# Minibinder substitutions against an anti-anti-sigma factor

The site on this gammaproteobacterial anti-anti-sigma factor posed a mixed chemical problem: a binder had to cover nonpolar helical surfaces while accommodating the acidic and basic side chains among them.

Target sequence: MPSGHILFAVHNGTYVLKFTGEIRAPMCATLDNFLDKMFNDNQIAAILIDLTETEYIDSTALGLIAKTSVFLQMHNHRKPIILSTNPDISRILESMGFDQVFIILDCECHEECLNELPEIEPSEHEMMEKVIAAHRVLMGLSEQNQATFKSLVEALELEQQAQGEDKI

Starting three-helix minibinder: MSRRERLSERNRKLFRAFAEERGVDSFDFDDDDDLDAFREVYSRLRRQVLEEMRNSDNRRDALYALLDVYDEYRLLYIRLRSQ

Nothing was measured in a laboratory; all structures were predicted, and each effect was judged by computation. Every design was made from, and compared with, the best so far, called the reference.

## R54W, D68N and Y70F

Binder Arg54 and Asp68 formed salt bridges with target Glu159 and Arg24, respectively. Binder Tyr70 lay against target Phe149 and Leu152 and hydrogen-bonded to the Thr148 backbone. Computed binding went down, and the starting design remained the reference. The variant could not be placed reliably, though removing both charged partners was a plausible cause.

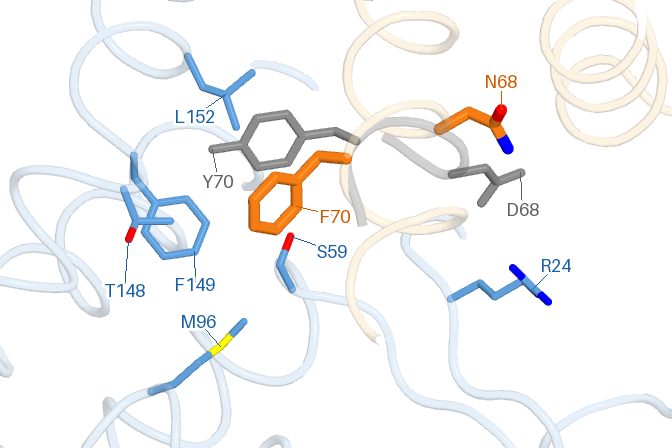
Y70F and D68N, with old side chains gray, new ones orange, and target residues including Arg24, Thr148 and Phe149 blue. Only one of the repeated predictions is pictured each time, with dashes for its possible hydrogen bonds; the description keeps to bonds found in a majority of the models.

## E5V and R60K

Binder Glu5 and Arg60 hydrogen-bonded to the target backbone at Met1 and Pro122, respectively. The modelled interface improved, and this design became the reference. Val5 made no lasting contact, while Lys60 kept the backbone bond, paired with target Glu121 and rested on Glu124. Binder Arg59 also paired with Glu124, and binder Arg4 no longer sat near target Arg24, suggesting better charge matching overall.

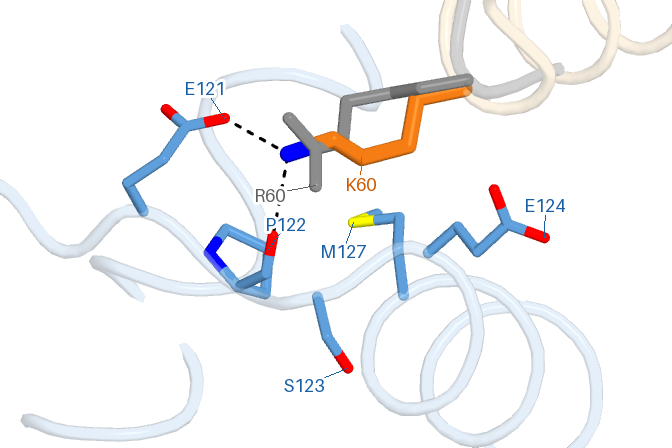
R60K beside target Glu121, Pro122 and Glu124.

## A37G, K60R and R74M

Binder Ala37 had no stable contact, Lys60 engaged target Glu121, Pro122 and Glu124, and binder Arg74 lay on target Met96 and Phe149. The combination was predicted to diminish binding and was discarded. With no dependable pose, the loss could not be traced to any one substitution.

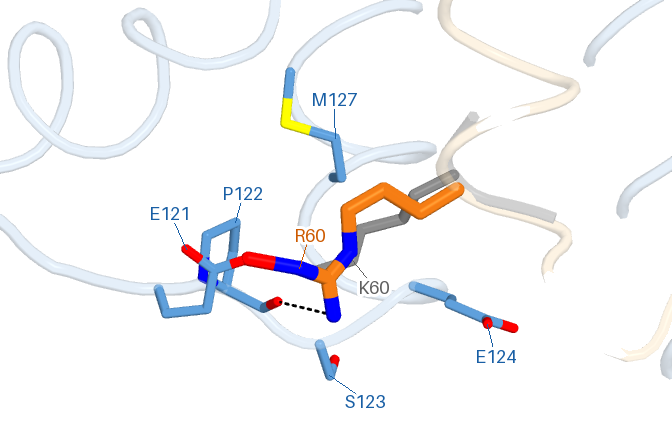
K60R near target Glu121, Pro122 and Glu124.

## Y70T, D71S and R74M

Binder Tyr70 touched target Leu152, Asp71 hydrogen-bonded to target Ser59 beside Asp58, and Arg74 covered target Met96 and Phe149. Computed binding went up sharply, and all three substitutions were kept. Thr70 contacted both Phe149 and Leu152, Ser71 retained the Ser59 bonds, and Met74 took over the arginine's contacts. Ser71 probably relieved repulsion from Asp58, and methionine may have suited its nonpolar neighbours better, but their contributions were not separated.

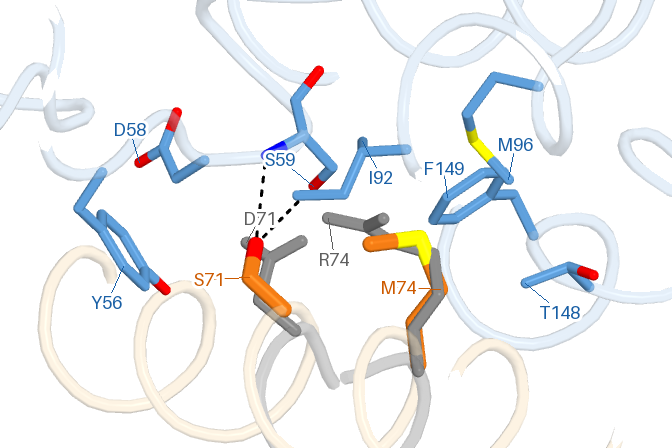
R74M and D71S among target Asp58, Ser59, Met96 and Phe149.

## R59K and Y64F

Binder Arg59 bridged target Glu124 and Glu159, while binder Tyr64 sat against target Ala25, Pro26 and Met127. The modelled interface deteriorated greatly, so the reference stood. Phe64 kept the ring's contacts, but Lys59 formed a salt bridge only with Glu159. Arginine's broader charged group may have been needed to span both acids, although the missing tyrosine hydroxyl could also have mattered.

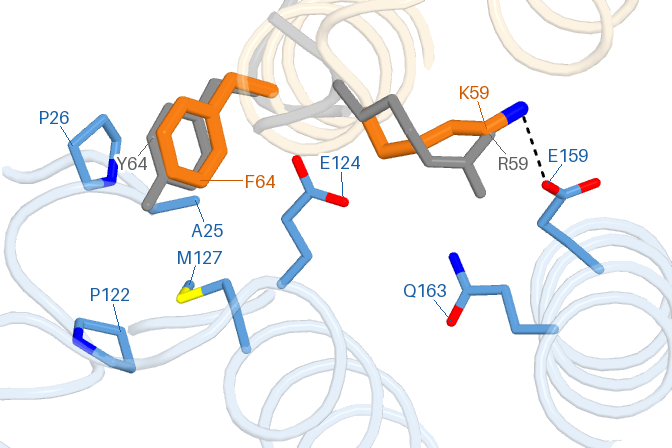
Y64F and R59K with target Pro26, Glu124, Met127 and Glu159.

## Y64V and L67Q

Binder Tyr64 covered target Ala25, Pro26 and Met127, and Leu67 met target Val131. Computed binding fell steeply, and neither substitution was kept. No reliable complex emerged. Shrinking one side chain and making its neighbour polar probably left this hydrophobic patch poorly covered.

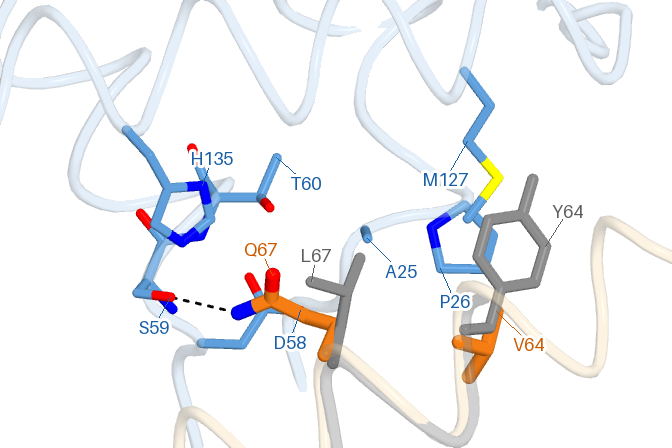
L67Q and Y64V near target Ala25, Pro26, Asp58 and Met127.

## R54Y and L67V

Binder Arg54 paired with target Glu159, and Leu67 touched target Val131. These substitutions were predicted to diminish binding and were dropped. Tyr54 only grazed Glu159, whereas Val67 reached target Ala25 and Asp58 as well as Val131. The lost salt bridge seemed the likelier cost.

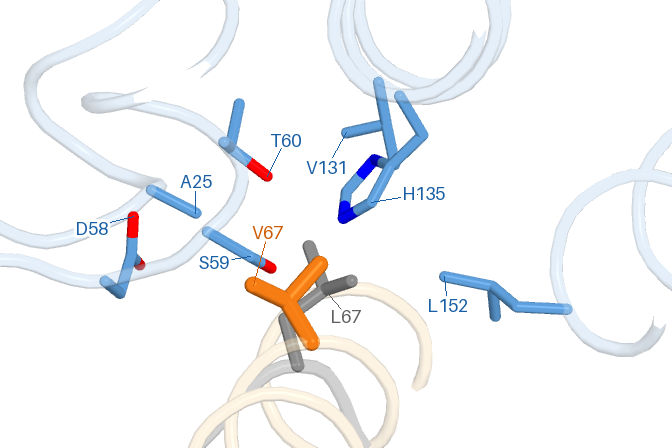
L67V with target Ala25, Asp58 and Val131.

## V5F, R54Q and L67V

Binder Val5 brushed target Met1, while Arg54 and Leu67 contacted target Glu159 and Val131, respectively. The modelled interface deteriorated, leaving the reference unchanged. Phe5 found no steady partner, Val67 again broadened its contacts, and Gln54 scarcely reached Glu159. This also pointed to the charge at binder position 54, without isolating it.

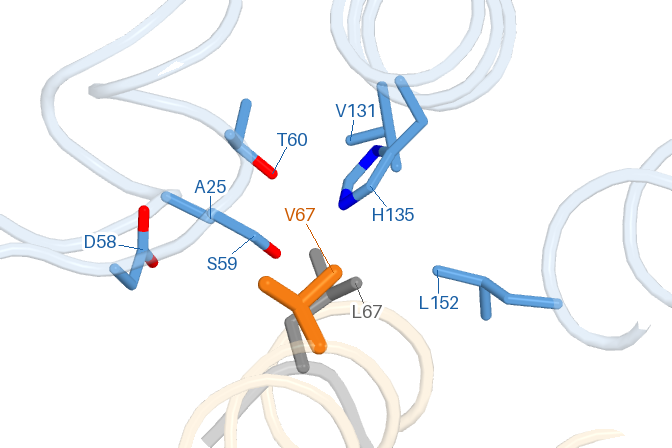
L67V amid target Ala25, Asp58, Ser59 and Val131.

## R59Q and Y64R

Binder Arg59 linked target Glu124 and Glu159, and Tyr64 rested on target Ala25, Pro26 and Met127. Computed binding went down markedly, and the design was set aside. Its pose was uncertain, but withdrawing a charge from two acids and adding one at a nonpolar patch could both have hurt.

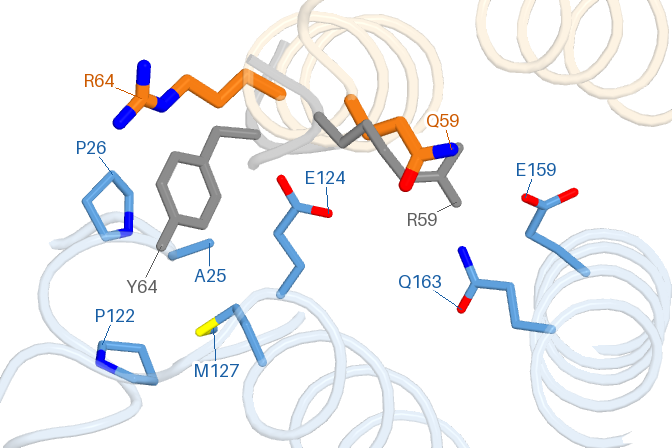
Y64R and R59Q laid onto the reference's pose, near target Pro26, Glu124, Met127 and Glu159.

## L50A and I78A

Binder Leu50 lightly touched target Ala155 and Leu156, and Ile78 leaned on target Arg91 and Ser95. The pair was predicted to diminish binding greatly and was not retained. Ala50 had no persistent contact, and Ala78 met target Ile92 instead. The short methyl groups probably buried too little surface.

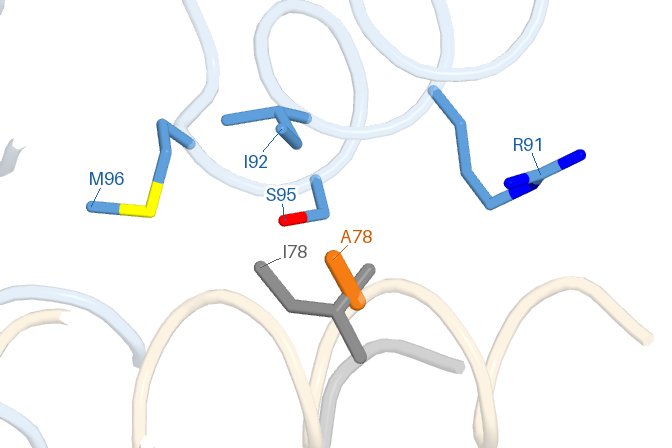
I78A beside target Arg91, Ile92, Ser95 and Met96.

## D68S and L75F

Binder Asp68 paired with target Arg24, though near the like-charged Asp58, and Leu75 contacted target Tyr56 and Ile92. The modelled interface deteriorated severely, and the reference was retained. Ser68 only skimmed Arg24 and Tyr56, while Phe75 added contacts with target Ile57 and Asp58. Either the lost salt bridge or the larger ring could have outweighed that extra packing.

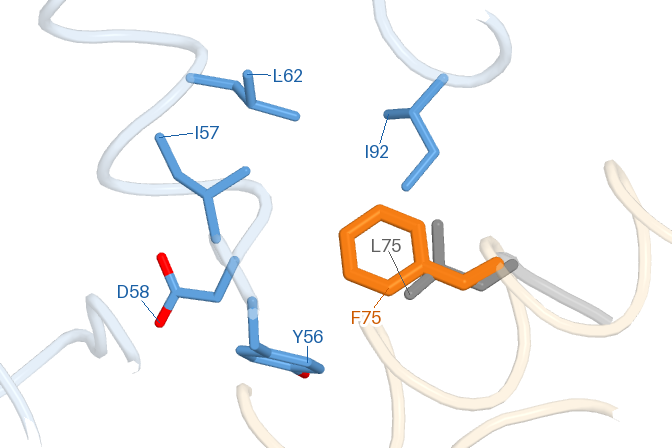
L75F among target Tyr56, Ile57, Asp58 and Ile92.

## Y42F and R59P

Binder Tyr42 just reached target Leu152, and Arg59 bridged target Glu124 and Glu159. Computed binding dropped far below that of the reference, which stayed. Phe42 made no regular contact, and Pro59 touched Glu124 but could form neither salt bridge. That loss was a likely cause, perhaps compounded by proline's constraint on the backbone.

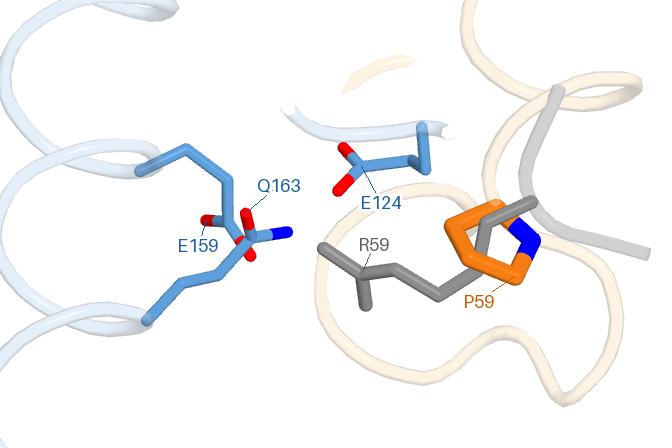
R59P near target Glu124, Glu159 and Gln163.

## M53H and E72Y

Binder Met53 lay against target Glu159, while binder Glu72 had no consistent partner. The modelled interface deteriorated sharply, and both substitutions were discarded. No trustworthy pose was available to explain why, though histidine may have fitted poorly where flexible methionine had packed.

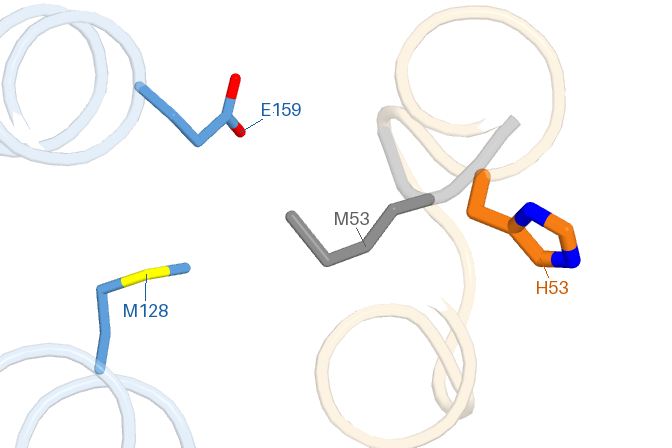
M53H laid onto the reference's pose, beside target Met128 and Glu159.

## S8R and S43E

Neither binder serine had a steady contact with the target. Computed binding went up, making this design the reference. Glu43 hydrogen-bonded to target Ser151, and Arg8 lay against target Arg24 despite their like charges. The wider contact area may have outweighed that repulsion, but neither substitution was tested alone.

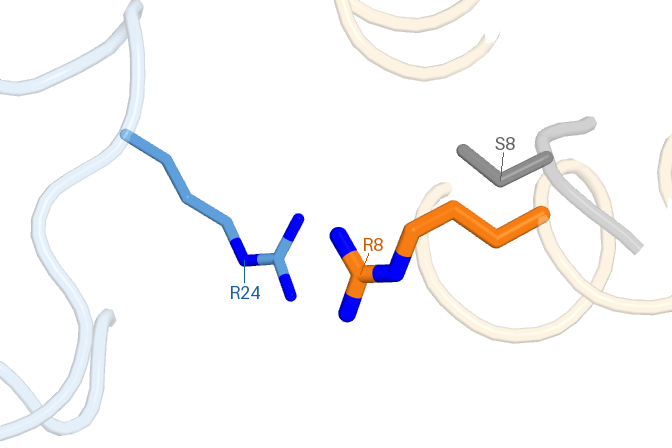
S8R beside target Arg24.

## D34A, L67V and Y77I

Binder Asp34 lacked a stable contact, Leu67 now touched target Ala25 and Val131, and Tyr77 hydrogen-bonded to target Gln144. The set was predicted to boost binding and was carried forward. Ala34 remained unengaged, Val67 added target Asp58, and Ile77 settled on target Thr148. Binder Leu63 also reached Val131, so closer packing may have helped. The result suggested that the earlier L67V designs had suffered from replacing Arg54.

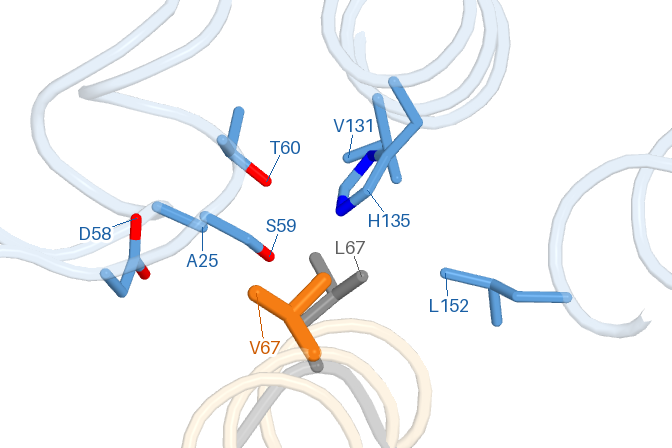
L67V near target Ala25, Asp58 and Val131.

## R4Y and R39Q

Binder Arg4 rested on target Pro26, and Arg39 hydrogen-bonded to the backbone of target Ala147. Computed binding was essentially unchanged, so the reference stayed. Tyr4 kept the Pro26 contact and Gln39 lost the bond, perhaps offset by a new one between binder Glu72 and target Tyr56.

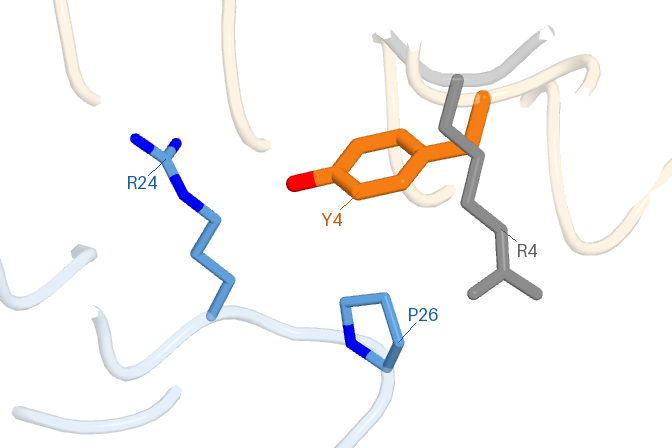
R4Y with target Arg24 and Pro26.

## The accumulated substitutions

The best design carried E5V, S8R, D34A, S43E, R60K, L67V, Y70T, D71S, R74M and Y77I. Its interface was confidently predicted, and its computed binding was far above that of the start.

Final sequence: MSRRVRLRERNRKLFRAFAEERGVDSFDFDDDDALDAFREVYERLRRQVLEEMRNSDNRKDALYALVDVTSEYMLLIIRLRSQ

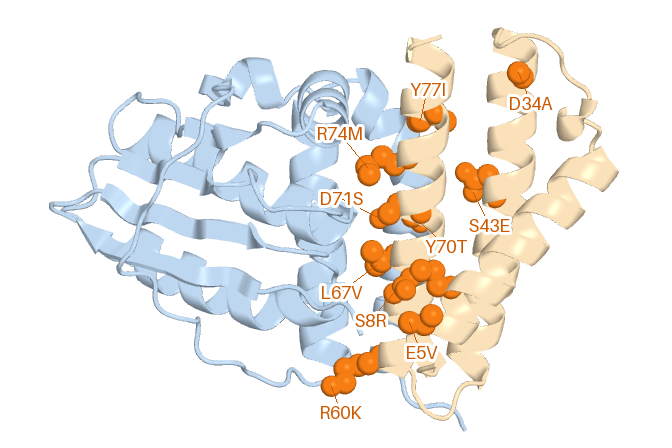
The final complex, with the target pale blue, the binder pale orange and side chains that differ from the start as orange spheres.

## What the predictions favoured

The binder's third helix carried most of the interface. The predictions favoured hydrophobic side chains along it: Leu63, Tyr64 and Val67 over the target patch around Ala25, Met127 and Val131, Met74 against target Met96 and Phe149, and Leu75 and Ile78 around target Ile92. Small, neutral Thr70 and Ser71 suited the centre, with serine bonding to target Ser59 without bringing a charge to Asp58.

Around this core, the preferred designs matched charges. Binder Arg54, Arg59 and Lys60 faced target Glu159, Glu124 and Glu121, binder Asp68 faced target Arg24, and binder Glu43 added a hydrogen bond to target Ser151.

Because substitutions always came in groups, advice on single positions remained an inference. The predictions argued against removing the charges at binder positions 54, 59 and 68, replacing Tyr64 or Met53, or trimming Leu50 and Ile78 to alanine. Even the conservative pair R59K and Y64F was strongly disfavoured.